Q: The target is translation initiation factor IF-1: MAKKEDTIVLEGRVEELLPGMHFRVMLENGVPITAHLCGKMRMSNIRLLVGDRVTVEMSTYDLTKARVVYRHR

The starting design is a 76-residue minibinder: GSDFYFTLRIRSEDTGKDYRVTVRIEPNSNRIILINDSSDNLPPRHYRIAYRFVKFVLRFRAKAEKKREEKEKKQQ

Predicted structure:
């Protein structure tokens, strides 16, 4: 049985850098969430700064955590 | 009050396609109205996902409003 799931895709802005390579992201809907870099971005040595616009993906199982998958320029 | 609107995207695991849903929340009843913004039918599981996310957003907003009201009381 496959353990695949749909994801919620949202836009936001990095509000704060947190310990452990986590980030507080203010979503466009006004809700702050904690996010971490996805594996691809970590492997590419992407660094996020306060104010960066990002795309995040959220699991339907844990809506309090998200994964940053893209940094807009 | 006025209506509360926002959009969300749900990426389908099966196809990788994004479905756009506009959420309208009535101010007095908190009735949740989901509007499918695409020409494709939204899978039933995506309605459930959207409702769960909307309830999460509403829960956060209710906490924030309650905190603001408490602050206003302290300031007379």
């Amino acid at each position: 049985m496959a353990k695949k799931e749909d994801t919620i895709v949202l836009e936001g802005r990095v509000e704060e850098l947190l310990p452990g390579m986590h980030f507080r992201v203010m979503l466009e809907n006004g809700v702050p969430i904690t996010a971490h870099l996805c594996g691809k971005m970590r492997m590419s040595n992407i660094r996020l700064l306060v104010g960066d616009r990002v795309t995040v993906e959220m699991s339907t199982y844990d809506l309090t955590k998200a994964r940053v998958v893209y940094r807009h320029r | 009050g006025s209506d509360f609107y926002f959009t969300l995207r749900i990426r389908s695991e099966d196809t990788g396609k994004d479905y756009r849903v506009t959420v309208r929340i009535e101010p007095n009843s908190n009735r949740i109205i989901l509007i499918n913004d695409s020409s494709d039918n939204l899978p039933p599981r995506h309605y459930r996902i959207a409702y769960r996310f909307v309830k999460f957003v509403l829960r956060f907003r209710a906490k924030a409003e309650k905190k603001r009201e408490e602050k206003e009381k302290k300031q007379q």

Where do they meet?

A: All structures and outcomes here are computational predictions, not assay results. The binder's first strand pairs with the target's backbone at Thr7 and Val9. Its helix covers a hydrophobic patch formed by target Ile8, Leu10, Val31, Met58 and Leu63, with the target's polar Asn29 alongside. Binder arginines form salt bridges with target Asp6, Glu11 and Glu57.

Q: The starting design is our first parent sequence, and its Leu8 grazes target Leu10. Could isoleucine in place of Leu8 cost the binder some of its grip?

A: No, the predicted grip stays as before. The isoleucine only brushes target Ile8, apparently trading one marginal contact for another. Leucine stays.

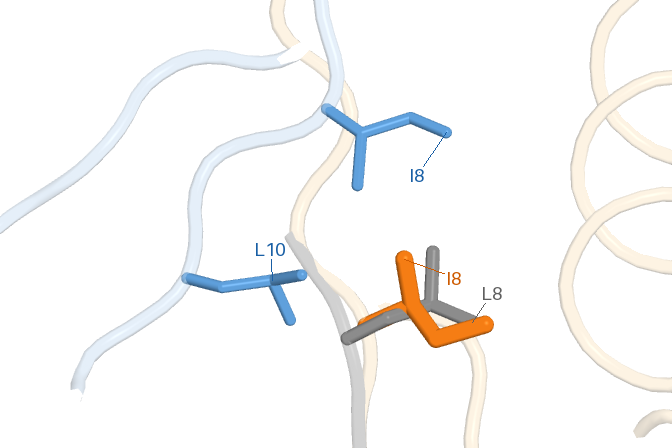
Isoleucine (new, orange) in place of binder Leu8 (old, gray), with target Ile8 and Leu10 (blue). The close-ups each come from a single predicted structure, whose polar contacts are dashed; some don't hold up in repeat predictions, and the text doesn't count them.

Q: Binder Arg45 forms a salt bridge with target Asp6. With leucine in place of Arg45, is the variant expected to bind less well than the parent sequence?

A: Yes, weaker binding is predicted, so arginine stays. The complex cannot be modelled reliably, which leaves no contacts to explain the result.

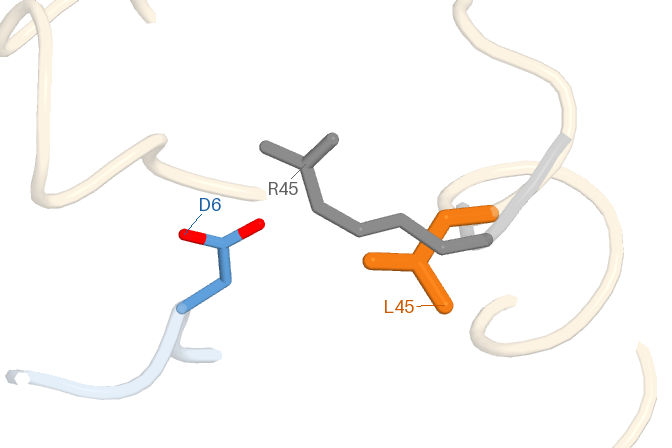
Leucine in place of binder Arg45, with target Asp6.

Q: In a binder loop, Glu13 rests against target Lys4 and Glu5, and its backbone hydrogen-bonds to target Asp6. How's binding affected by glycine in place of Glu13?

A: Positively, the prediction says, and Gly13 joins the parent sequence. Only the backbone hydrogen bond remains. Removing a negative charge near the target's acidic Glu5 and Asp6 may help, or glycine may let the loop settle more easily.

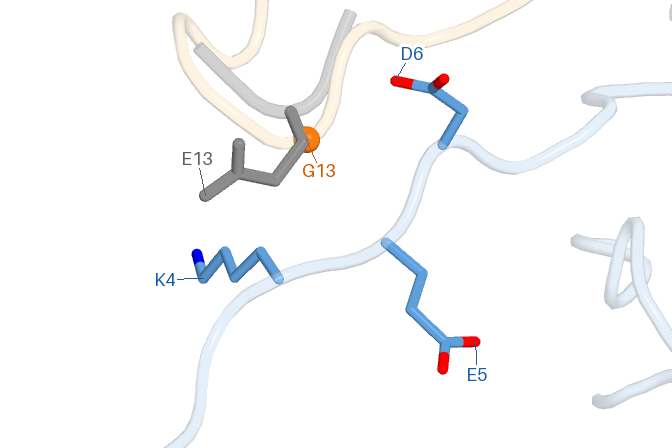
Glycine in place of binder Glu13, with target Lys4, Glu5 and Asp6.

Q: Phe60, on the binder's helix, lies against target Val31 and Pro32. How does asparagine in place of Phe60 look for binding?

A: Unremarkable, with predicted binding unchanged, so phenylalanine stays. Asparagine still meets target Val31, while contact with target Met58 passes from binder Phe53 to Phe56. The ring at position 60 seems dispensable.

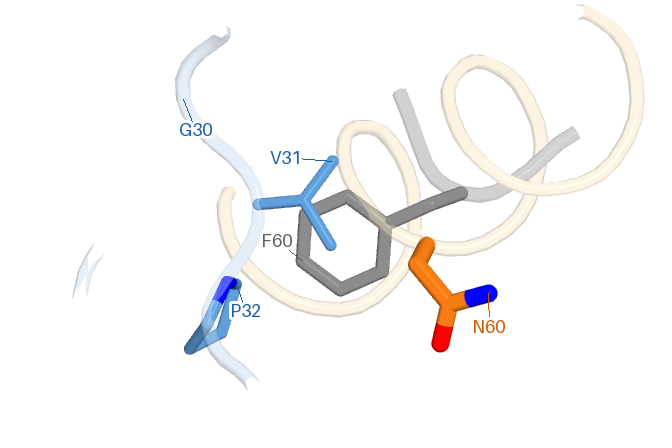
Asparagine in place of binder Phe60, with target Gly30, Val31 and Pro32.

Q: On the same helix, Phe53 sits against target Ile8, Leu10 and Met58. Is binding diminished with tyrosine in place of Phe53?

A: No, it is predicted to be enhanced, and Tyr53 is carried forward. Tyrosine keeps those contacts, reaches target Leu63 and hydrogen-bonds to target Asn29, though binder Phe56 leaves target Val31. A ring tipped with a hydroxyl probably suits this greasy patch with its polar rim.

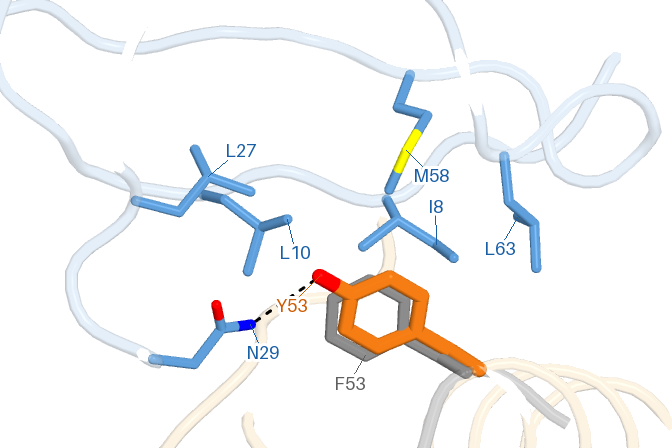
Tyrosine in place of binder Phe53, with target Ile8, Leu10, Asn29, Met58 and Leu63.

Q: Predict the consequence for target engagement of tryptophan in place of Tyr53, the binder residue now spanning that patch and target Asn29.

A: Weaker engagement is predicted, so tyrosine stays. Tryptophan keeps the hydrophobic contacts and adds target Leu27, but loses the hydrogen bond to Asn29. The extra surface apparently does not make up for it.

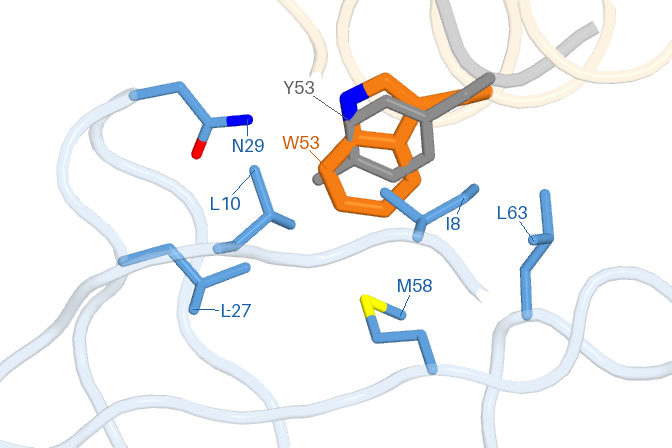
Tryptophan in place of binder Tyr53, with target Ile8, Leu10, Leu27, Asn29, Met58 and Leu63.

Q: On the binder's strand, Leu8 now skims target Ile8, Val9 and Leu10. Could methionine in place of Leu8 cost some grip?

A: No, the modelled grip tightens greatly, and Met8 enters the parent sequence. Methionine settles against target Ile8. Its flexible, unbranched chain may fit a surface that the branched leucine and isoleucine only graze.

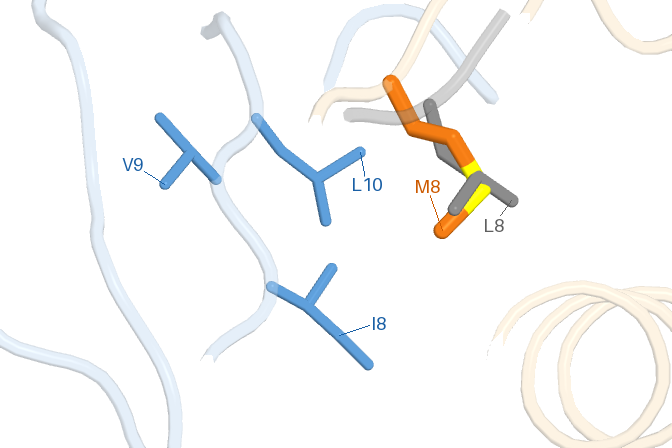
Methionine in place of binder Leu8, with target Ile8, Val9 and Leu10.

Q: Lys67, farther along the binder's helix, has no lasting contact with the target. Is weaker binding expected with alanine in place of Lys67?

A: No, comparable binding is expected, and lysine stays. Alanine finds no partner either. Binder Arg52 loses its hydrogen bond to the backbone of target Thr60, seemingly at little cost.

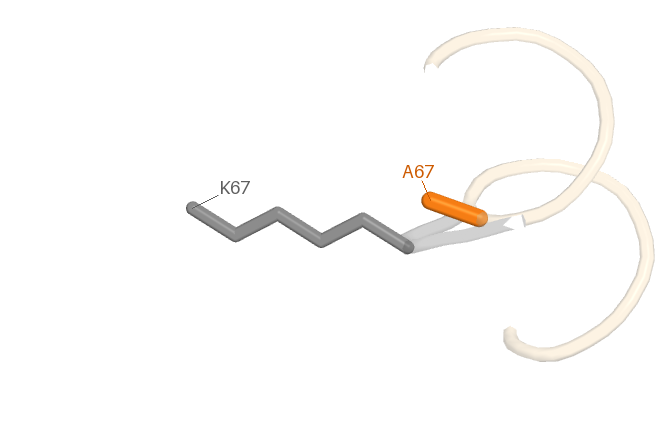
Alanine in place of binder Lys67, with no target residue near enough to draw.

Q: Glu70, on that helix, also lacks a regular partner on the target. How's binding affected by arginine in place of Glu70?

A: It isn't, really, in the prediction. Arginine makes no persistent contact either, so the charge reversal is probably too remote to matter. Glutamate stays.

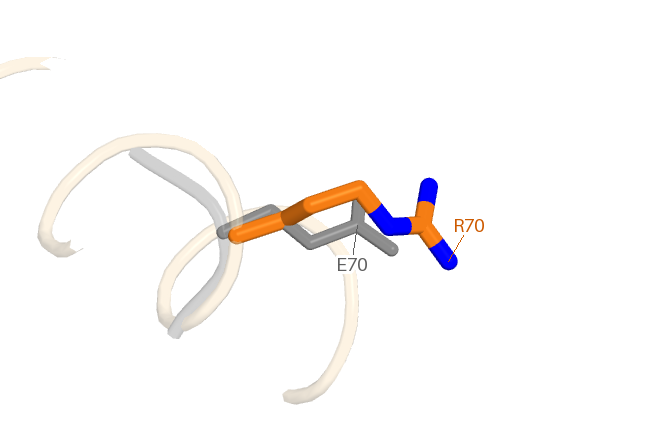
Arginine in place of binder Glu70, with no target residue near enough to draw.

Q: This trial returns to the binder's salt bridge with target Asp6. How does glutamine in place of Arg45 look?

A: Unremarkable, with computed binding about level. Glutamine only brushes Asp6, suggesting that the salt bridge adds little here. The parent sequence keeps arginine.

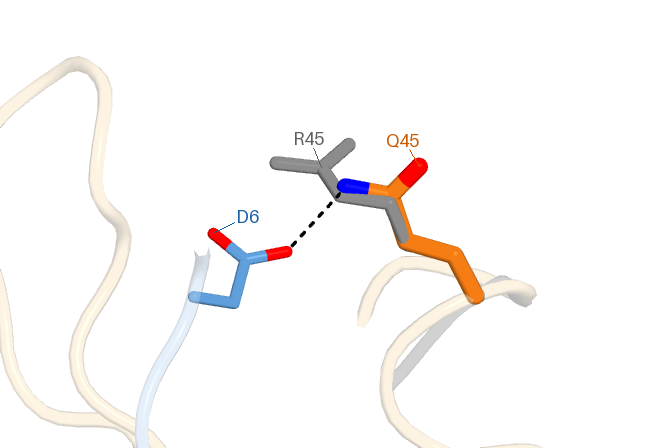
Glutamine in place of binder Arg45, with target Asp6.

Q: Phe6, on the binder's strand, leans against target Leu10 and Asn29. Is binding diminished with glutamine in place of Phe6?

A: Yes, predicted binding is greatly diminished, so phenylalanine stays. Glutamine keeps Asn29 but loses Leu10. Binder Tyr53 also loses target Leu63, although binder Phe56 regains target Val31. A polar side chain probably cannot replace the ring's hydrophobic packing.

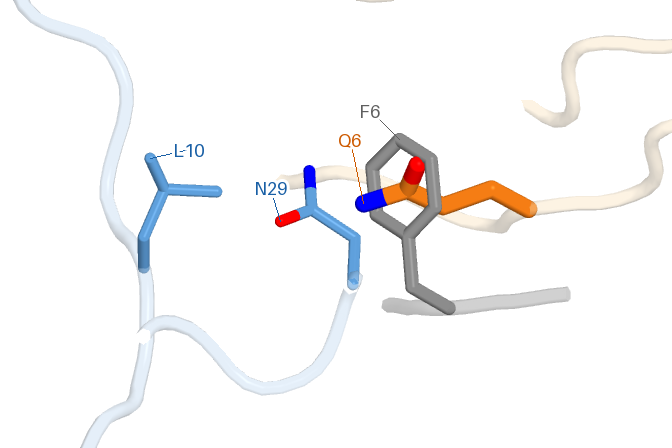
Glutamine in place of binder Phe6, with target Leu10 and Asn29.

Q: Binder Arg9 pairs backbones with target Val9, rests against it, and forms a salt bridge with target Glu11. Predict the consequence of alanine in place of Arg9.

A: No change in engagement is expected, and arginine stays. Alanine keeps only the backbone hydrogen bond, and binder Arg52 loses its bond to target Thr60. Strand pairing, which needs no long side chain, appears to be what matters here.

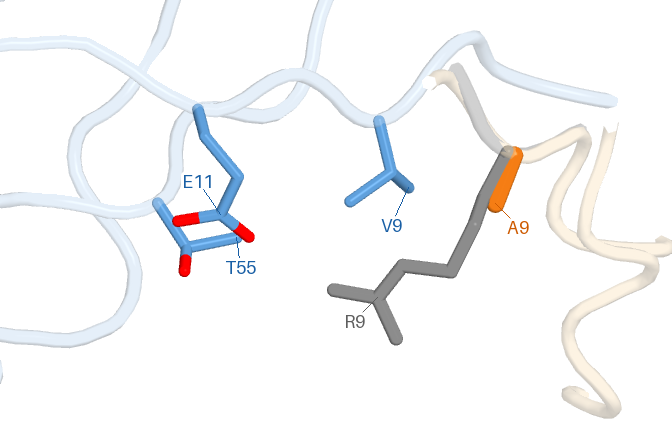
Alanine in place of binder Arg9, with target Val9, Glu11 and Thr55.

Q: Val57, on the binder's helix, nestles against target Asn29 and Val31. Could serine in place of Val57 cost some grip?

A: Yes, the predicted grip loosens sharply, so valine stays. Serine hardly reaches either residue. New contacts, of binder Met8 with target Leu10 and binder Arg61 with target Val31, do not compensate. Serine is probably too small and polar to fill this spot.

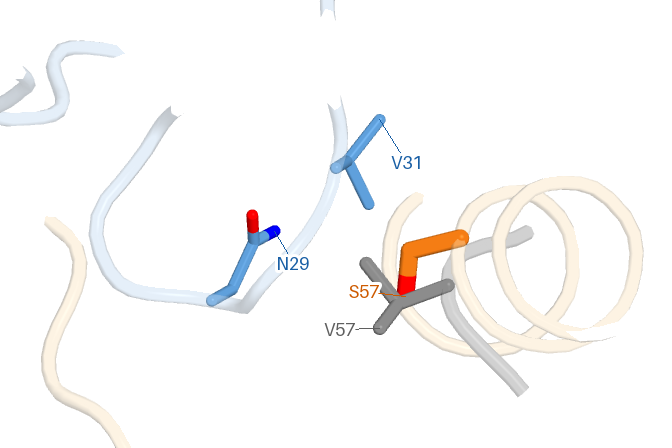
Serine in place of binder Val57, with target Asn29 and Val31.

Q: Is weaker binding predicted with methionine in place of Arg45, the binder's salt-bridge partner for target Asp6?

A: No, comparable binding is predicted, and arginine stays. Methionine makes no lasting target contact, and binder Ile49 also loses touch with Asp6. With both glutamine and methionine tolerated, losing the charge seems insufficient to explain leucine's setback in an earlier parent sequence.

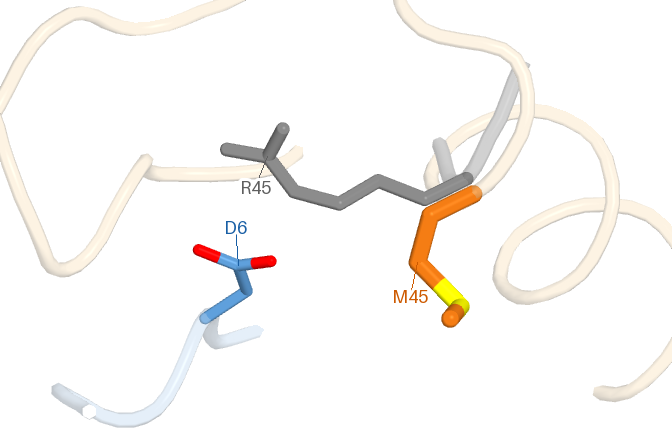
Methionine in place of binder Arg45, with target Asp6.

Q: Next door, binder His46 only grazes target Asp6. How's binding affected by arginine in place of His46?

A: Hardly at all, by prediction, so histidine stays. Arginine does form a salt bridge with Asp6, but such pairs often gain little when water competes for the charges, which may apply here.

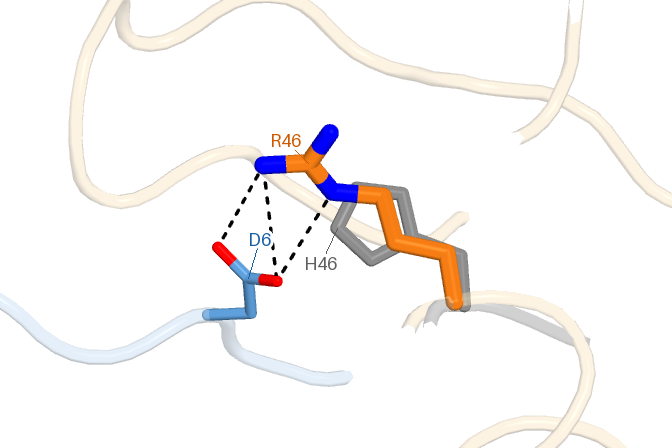
Arginine in place of binder His46, with target Asp6.

Q: Binder Phe6 still contacts target Leu10 and Asn29. How does leucine in place of Phe6 look?

A: Poor; modelled binding deteriorates badly, and phenylalanine stays. Leucine loses Leu10 and scarcely reaches Asn29, while binder Met8 loses target Ile8 and binder Tyr53 loses target Leu63. Taken with the glutamine mutation, this suggests that the ring's size and shape support neighbouring contacts, and that hydrophobicity alone is not enough.

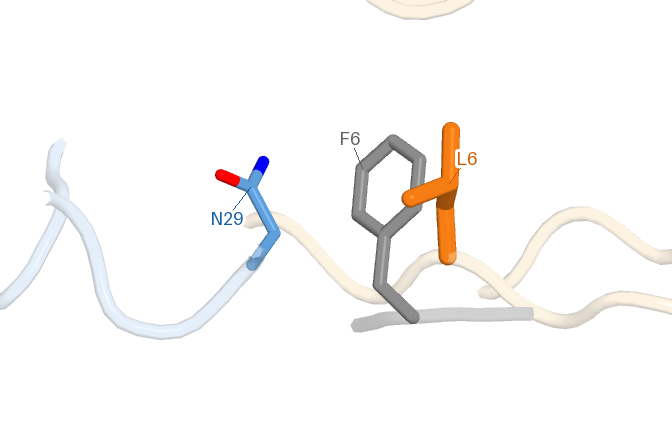
Leucine in place of binder Phe6, with target Asn29 and the old binder overlaid on the new pose.

Q: Binder Tyr53 still covers the hydrophobic patch and hydrogen-bonds to target Asn29. Now that the parent sequence has Met8, is binding diminished with tryptophan in place of Tyr53?

A: Yes, and this time the predicted loss is large, so tyrosine stays. Tryptophan again gains target Leu27 and gives up the bond to Asn29, pointing to the value of tyrosine's hydroxyl. The contacts do not explain why the penalty is bigger.

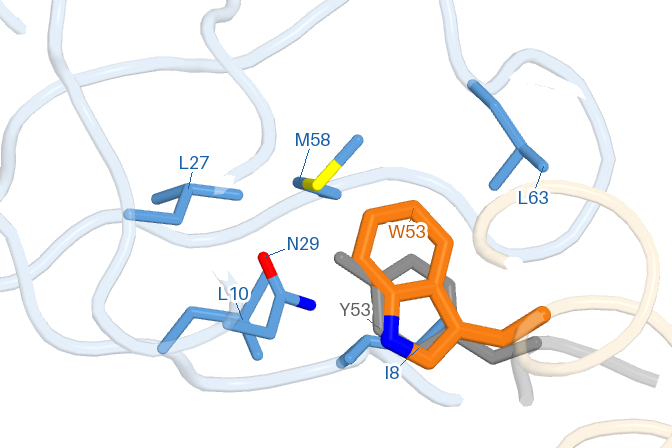
Tryptophan in place of binder Tyr53, with target Ile8, Leu10, Leu27, Asn29, Met58 and Leu63.

Q: Which design comes out best overall?

A: The one with methionine in place of Leu8, glycine in place of Glu13 and tyrosine in place of Phe53. It is predicted to bind far better than the starting design, with a confidently modelled interface. Its sequence is: GSDFYFTMRIRSGDTGKDYRVTVRIEPNSNRIILINDSSDNLPPRHYRIAYRYVKFVLRFRAKAEKKREEKEKKQQ

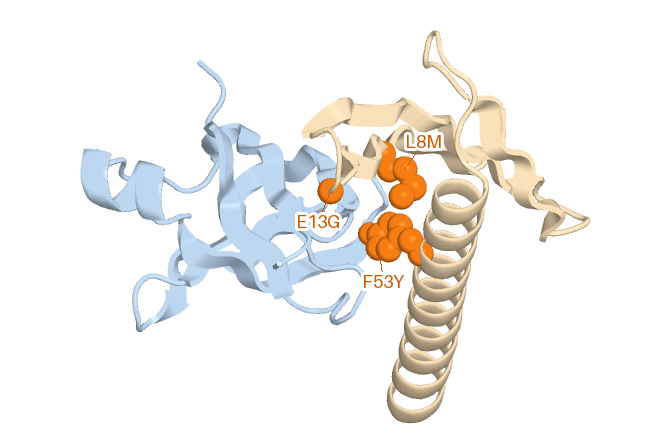
The whole final complex, with the target pale blue, the binder pale orange and side chains that differ from the start as orange spheres.

Q: So what does this target want from a binder?

A: The predictions favor a strand paired with target Thr7 and Val9, plus closely fitted side chains over the hydrophobic patch. On the binder, that means phenylalanine at 6 against target Leu10 and Asn29, flexible methionine at 8 against target Ile8, and nonpolar valine at 57 against target Asn29 and Val31. Position 53 does best with tyrosine, which both covers the patch and hydrogen-bonds to target Asn29. At 13, glycine is favored over glutamate.

The predictions disfavor replacing the binder's ring at 6 with glutamine or leucine, shrinking 57 to serine, enlarging 53 to tryptophan, or putting leucine at 45. They are largely indifferent to the mutations tried at 60, 67 and 70, and to the salt bridges with target Asp6 and Glu11. Fit around the hydrophobic patch appears to count for more than charge pairing at its edges.